Q: The target is a DUF6504 domain-containing protein from Arthrobacter mobilis, and the binder is a 74-residue minibinder.

Target sequence: MTAMMQETTTAALDEPAEIRFGARGEPLAVRWRDRVWPVAGEVQHWFGRRPWWKAGLPGGRGRASLVETEFWRLPVRAAATSPLRTLELCRDPRTEGWRLAKVTDAA

Starting binder: SSSDEAEWDAMFIRSMIDQIEEGKSDKDSLLFWYRTFKRHAKGYAIDRLKELIENGSKDEVVDYLSKLLEEIEQ

Modelled complex:
């Protein structure tokens, strides 16, 4: 259990972002709102299901209401003394880029 | 290397310069950025940057970063 994940301010968002990946496919940094956020800790990577309307896909008729979506959860910092900030990003199927879906600020 | 790599390197360098000019940097914060920058940047320029952060003045760090930025953006 991590108090940081439970006791922080979380905002739901839907904004474009970029991820810099290293040679082994590891995320190194995120660009968001014209700022660079270096990854500062252990990352999480998973695939989840989202309603198609959150993924920005046409649809909503019939049974295919959820789509499989790639996620990263990245602890980042702007500086060594700054609070840890956790960015949750999801794949944007329209652009094949990334969208920042959630920001969690640690106290 | 590729233009994507150059763009990211320029963004890192610009971010470091901006933090120094905004008065929001200290040695530990600059070394934090250096460690990330080092993972994707190349050459002897990285070793000189570390030395300047540890032993130089903020003006010297900004001057060096500005030169790196000019070289990347040419």
């Amino acid at each position: 259990m991590t108090a940081m994940m439970q006791e922080t301010t979380t905002a739901a968002l839907d904004e474009p972002a970029e991820i810099r990946f290293g040679a082994r496919g590891e995320p190194l940094a995120v660009r968001w709102r014209d700022r660079v956020w270096p990854v500062a800790g252990e990352v999480q990577h998973w695939f989840g299901r989202r309603p198609w309307w959150k993924a920005g896909l046409p649809g909503g008729r019939g049974r295919a209401s959820l789509v499989e979506t790639e996620f990263w959860r990245l602890p980042v910092r702007a500086a060594a003394t700054s609070p840890l900030r956790t960015l949750e990003l999801c794949r944007d199927p329209r652009t094949e880029g990334w969208r920042l879906a959630k920001v969690t600020d640690a106290a | 290397s590729s233009s994507d790599e150059a763009e990211w390197d320029a963004m890192f360098i610009r971010s470091m310069i901006d933090q120094i000019e905004e008065g929001k940097s200290d040695k530990d914060s600059l070394l934090f950025w250096y460690r990330t920058f080092k993972r994707h940047a190349k050459g002897y320029a990285i070793d000189r940057l570390k030395e300047l952060i540890e032993n130089g003045s903020k003006d010297e760090v900004v001057d060096y970063l500005s030169k790196l930025l000019e070289e990347i953006e040419q």

How does this design sit on the target?

A: Two helices lie against the target's strands and nearby loops. On helix 1, W8, M11 and F12 gather around target V36. On helix 2, S29, F32 and W33 meet the target's R77 to A80 loop, with F32, W33 and T36 against target P38. Farther along, binder R39 and H40 reach target L28. These structures, and every change in binding, are computed rather than measured.

Q: Can I order F32V without worrying about losing binding?

A: No, predicted binding drops sharply. The binder's F32 ring spans target P38, A40, R77, A79 and A80. Valine is probably too short to bridge that strand and loop, though the mutant has no reliable bound structure to confirm this.

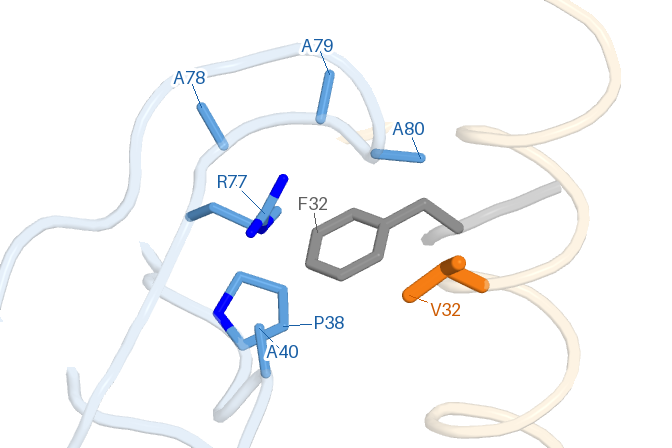
Binder swap F32V, with the old side chain in gray, the new one in orange, and target P38, A40 and R77 to A80 in blue. Dashes in these pictures mark polar contacts in a single prediction; only those that persist from model to model count as bonds in the text.

Q: So if I introduce S29A, does binding go down?

A: No, it is predicted to go up. Serine rests against target A79, whereas alanine only grazes target A80. Binder F32 also loses target A40, and binder W33 loses its hydrogen bond to the target's A78 backbone. These contacts don't explain the gain, but the mutant becomes the baseline.

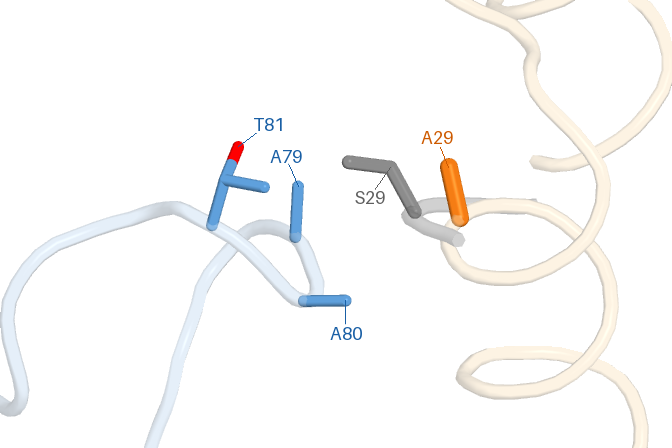
Binder swap S29A beside target A79, A80 and T81.

Q: Say whether A29N in the binder hurts or helps binding.

A: Neither, as predicted binding is about the same. Asparagine meets target A79 and hydrogen-bonds to the A80 backbone, and the lost F32 and W33 contacts return. However, binder H40 loses a hydrogen bond to target R20, so the changes may cancel. The baseline keeps alanine.

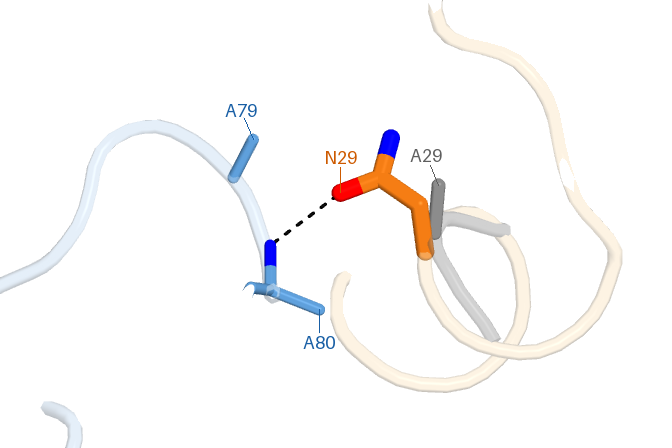
Binder swap A29N beside target A79 and A80.

Q: Can I order D28E/A29N without losing binding?

A: Yes, predicted binding improves greatly. On helix 2, D28 only brushes target A80, while the longer glutamate settles against it. Binder N29 contacts target A79 and A80 and hydrogen-bonds to the A80 backbone, and binder F32 regains target A40. Since A29N alone changes little, the glutamate seems to make the difference, perhaps in cooperation with asparagine. Both swaps enter the baseline.

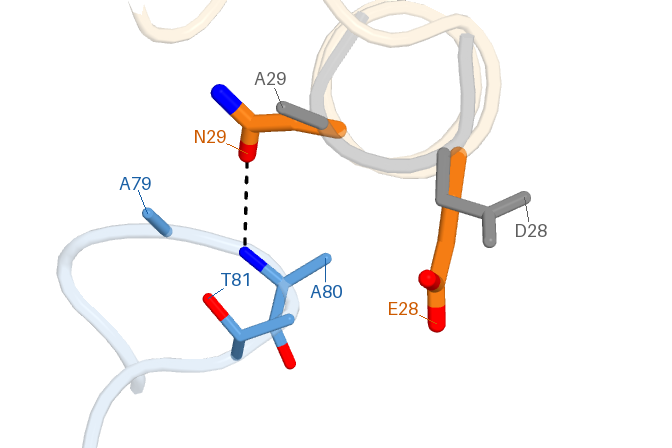
Binder swaps D28E/A29N with target A79, A80 and T81.

Q: If I introduce E7Y/F12Y, does binding go down?

A: Yes, it is predicted to drop steeply. On helix 1, Y7 replaces E7's salt bridge to target R31 with hydrogen bonds to target E18 and R31. Binder Y12 keeps target A29 and V36 and adds R20. Meanwhile, binder T36 and R39 leave target L28, and R39 loses its salt bridge to target E26. Helix 1 may gain at helix 2's expense, but neither swap can be singled out.

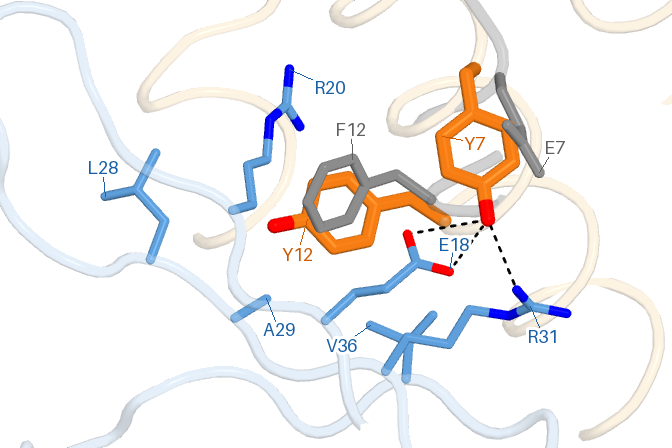
Binder swaps E7Y/F12Y among target E18, R20, L28, A29, R31 and V36.

Q: Does W8Y hurt or help?

A: It hurts badly in the prediction, leaving no dependable bound arrangement. Binder W8 lies across the target's strands at R20, A29, V30, R31 and V36. Tyrosine is also aromatic, but its single ring probably cannot cover the same surface.

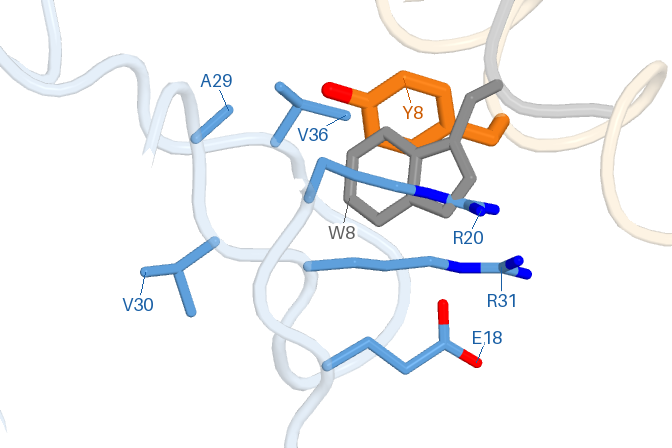
Binder swap W8Y with target E18, R20, A29, V30, R31 and V36.

Q: Can I order N29Y/F32I without worrying about binding?

A: No, a large drop is predicted. Binder Y29 stays against target A79 and A80, moving its hydrogen bond from the backbone of A80 to that of R77. Of the target residues under F32, isoleucine retains only P38. Binder K24 gains loop contacts while E28 loses target A80. Losing the ring is a plausible cause, given F32V, though tyrosine may contribute.

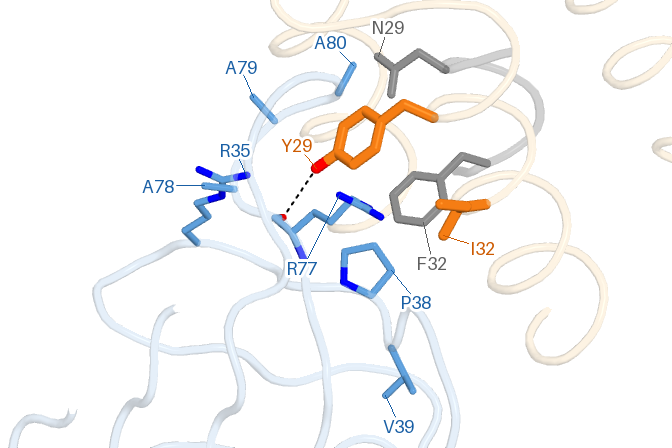
Binder swaps N29Y/F32I near target P38 and R77 to A80.

Q: So if I introduce F32W/T36V, does binding go down?

A: Yes, modelled binding falls a long way. Binder W32 gains target A78 but loses A40, and valine keeps threonine's contact with target P38 but not L28. Binder E28 also leaves target A80, and N29 leaves target A79. The bulkier ring may unsettle its neighbors, although the valine's effect cannot be separated out.

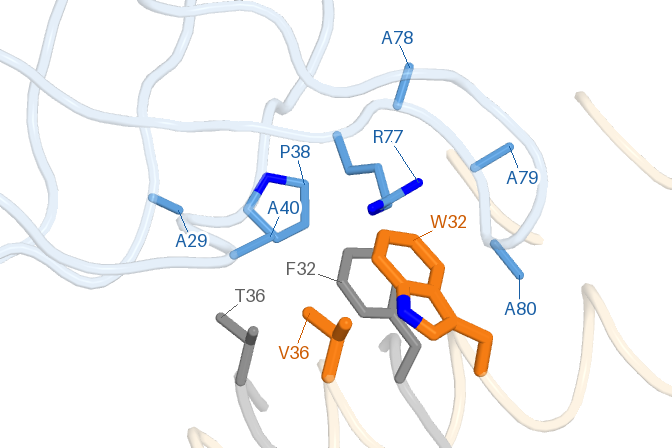
Binder swaps F32W/T36V near target P38, A40 and R77 to A80.

Q: Say whether F32W/K42R hurts or helps.

A: It hurts predicted binding severely. In a binder loop, K42 only skims target A23, and arginine finds no lasting partner. W32 again misses target A40, binder E28 and N29 lose the same contacts as before, and binder W33 leaves target V36, despite gains on helix 1. The repeated pattern suggests that tryptophan fits poorly, though neither mutant tests it alone.

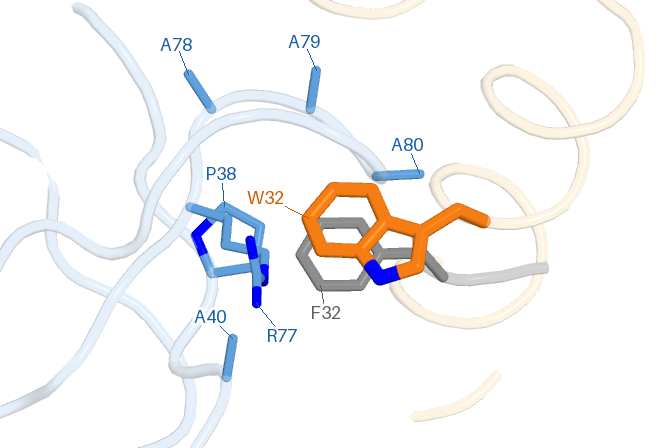
Binder swap F32W with target P38, A40 and R77 to A80.

Q: Can I order E7W/S15M and keep binding?

A: No, binding is expected to fall sharply. W7 lies against target R31 and V36 but gives up the salt bridge to R31. Also on helix 1, S15 lightly touches target V36, whereas methionine makes no stable contact. Binder M11 loses target R31, and T36 loses target L28. The extra hydrophobic bulk apparently fails to compensate.

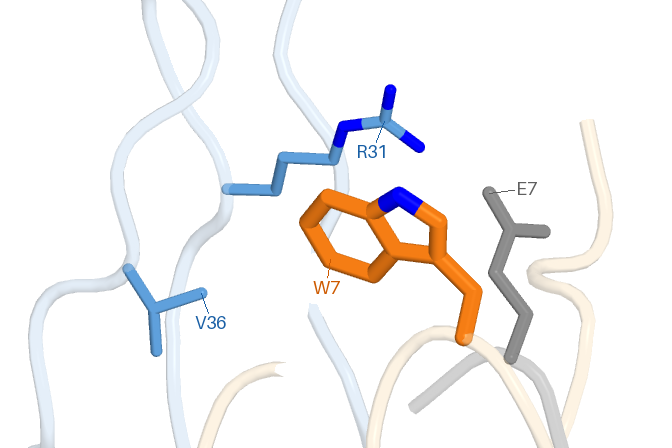
Binder swap E7W beside target R31 and V36.

Q: If I introduce N29T/F32D, does binding go down?

A: Yes, predicted binding drops heavily, and the binder cannot be placed with confidence. The swaps remove both the asparagine that bonds to target A80 and the ring between target P38 and the loop. Burying aspartate's charge against proline and alanines is probably costly, even with target R77 nearby.

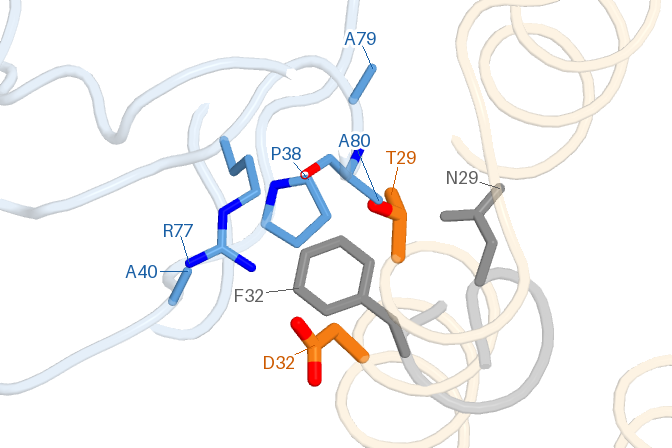
Binder swaps N29T/F32D with target P38, A40, R77, A79 and A80.

Q: Does N29S/K38R hurt or help?

A: It is predicted to hurt a great deal. Serine only grazes target A79, A80 and T81, without asparagine's hydrogen bond to the backbone. Binder position 38, on helix 2, has no consistent target contact as lysine or arginine. That makes N29S the likelier cause, though an indirect effect of K38R remains possible.

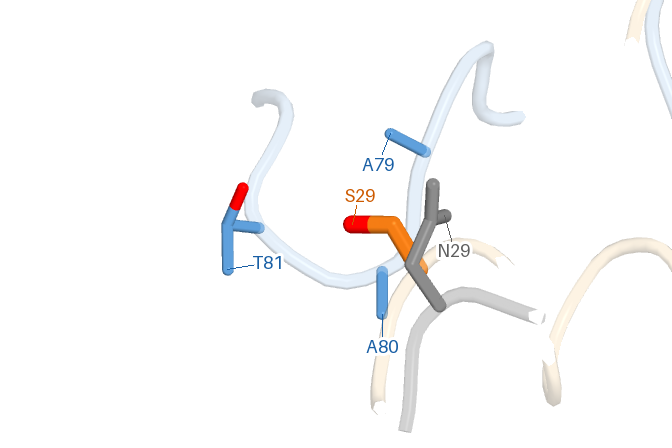
Binder swap N29S beside target A79, A80 and T81.

Q: Can I order E7D/H40N without losing binding?

A: No, computed binding is far weaker. The shorter aspartate loses the salt bridge to target R31, and asparagine loses histidine's hydrogen bond and packing with target R20. Neither keeps hold of the target, which may explain the drop despite a new salt bridge from binder D9 to target R20.

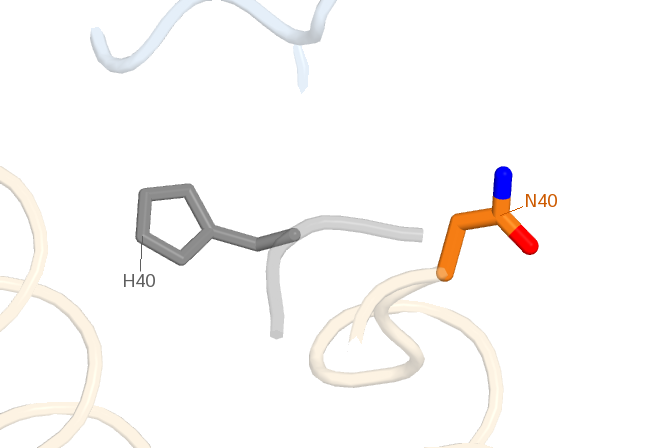
Binder swap H40N, with the old binder overlaid on the new pose and no target residue near enough to draw.

Q: So if I introduce S15F, does binding go down?

A: Yes, it drops steeply in the prediction, and no trustworthy complex emerges. The small serine just reaches target V36. A phenyl ring might crowd the interface or disturb the binder's own packing, but there are no new contacts to judge by.

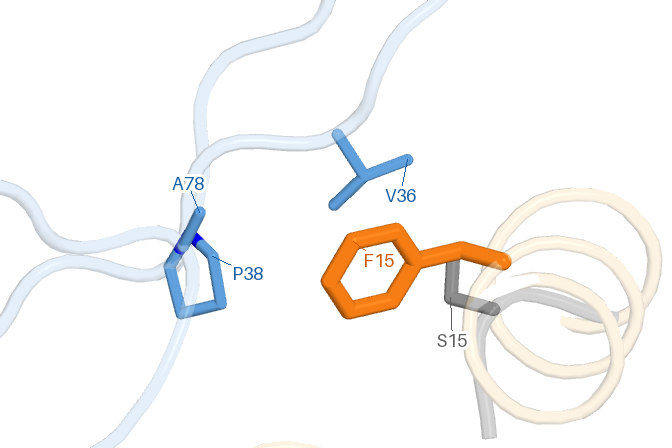
Binder swap S15F near target V36, P38 and A78.

Q: Say whether E7R/H40I hurts or helps.

A: It helps predicted binding, and both swaps join the baseline. Binder position 7 switches its salt bridge from target R31 to E18, although arginine sits near R31's positive charge and binder D4 near E18's negative one. I40 gives up histidine's hydrogen bond but rests on target R20 and L28, whose hydrocarbon portions plausibly suit it. Binder F12 gains target P38, while M11 loses target V36. Neither swap can take the credit alone.

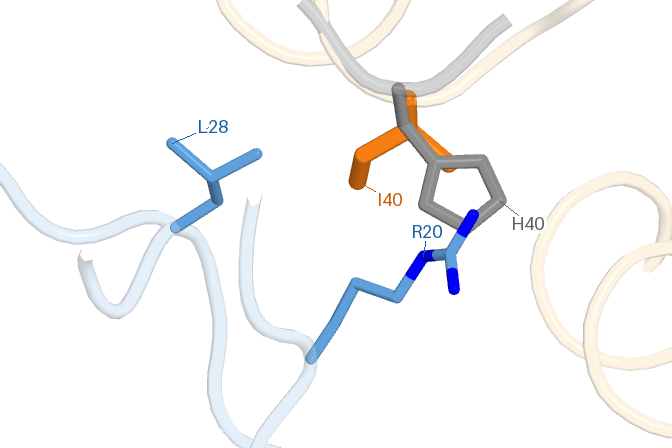
Binder swap H40I beside target R20 and L28.

Q: Can I order W33M/I40S without worrying about losing binding?

A: No, binding is predicted to drop. Methionine keeps tryptophan's contact with target P38 but loses V36. Serine hydrogen-bonds to target R20 instead of packing against R20 and L28. Binder F12 loses target P38, and N29 trades packing with target A80 for a hydrogen bond to the T81 backbone. The new polar contacts seem not to repay the lost nonpolar ones.

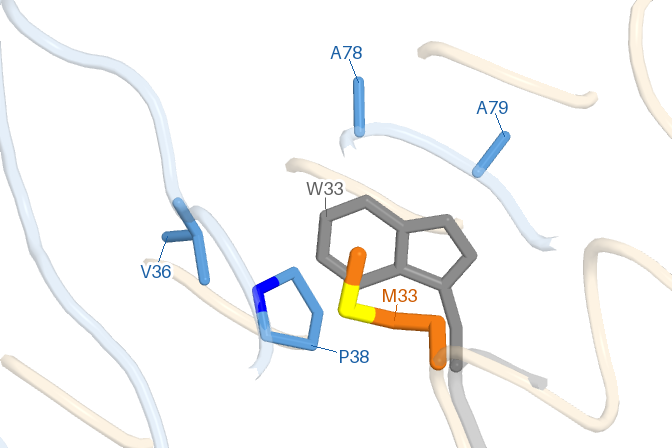
Binder swap W33M with target V36, P38, A78 and A79.

Q: Which design comes out best overall?

A: The one carrying E7R/D28E/S29N/H40I, which is predicted to bind far better than the start.

Its sequence: SSSDEARWDAMFIRSMIDQIEEGKSDKENLLFWYRTFKRIAKGYAIDRLKELIENGSKDEVVDYLSKLLEEIEQ

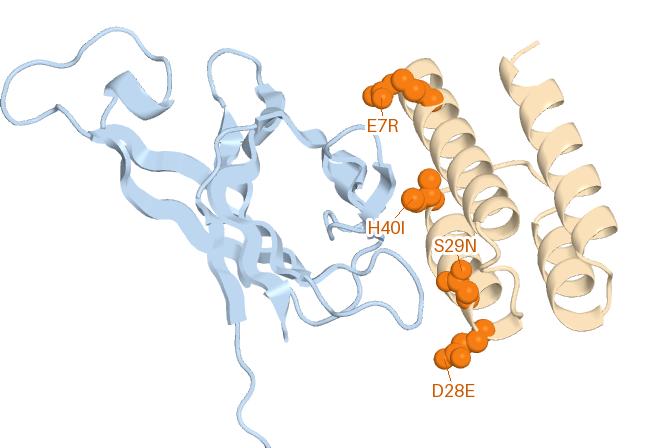
The whole final complex, with the target in pale blue, the binder in pale orange and the E7R/D28E/S29N/H40I side chains as orange spheres.

Q: What does this target want from a binder?

A: The predictions favor well-fitted aromatic anchors: binder W8 across the target's strands, and F32 between target P38 and the R77 to A80 loop. Binder M11, F12, W33 and T36 fill in around them, while R39 pairs with target E26. At the loop, the favored pair is binder E28 and N29, with the reach to meet target A80 and an amide to bond to its backbone. Binder R7 and I40 are also favored together, offering a positive charge to target E18 and a nonpolar surface to target R20 and L28.

The predictions argue against shrinking binder W8 or F32, or putting a bulky residue at position 15. Mutants with paired swaps also caution against tryptophan or aspartate at 32, aromatics at 7, methionine at 33 and small polar residues at 40. Extra hydrogen bonds alone do not ensure better predicted binding, especially when packing is lost elsewhere.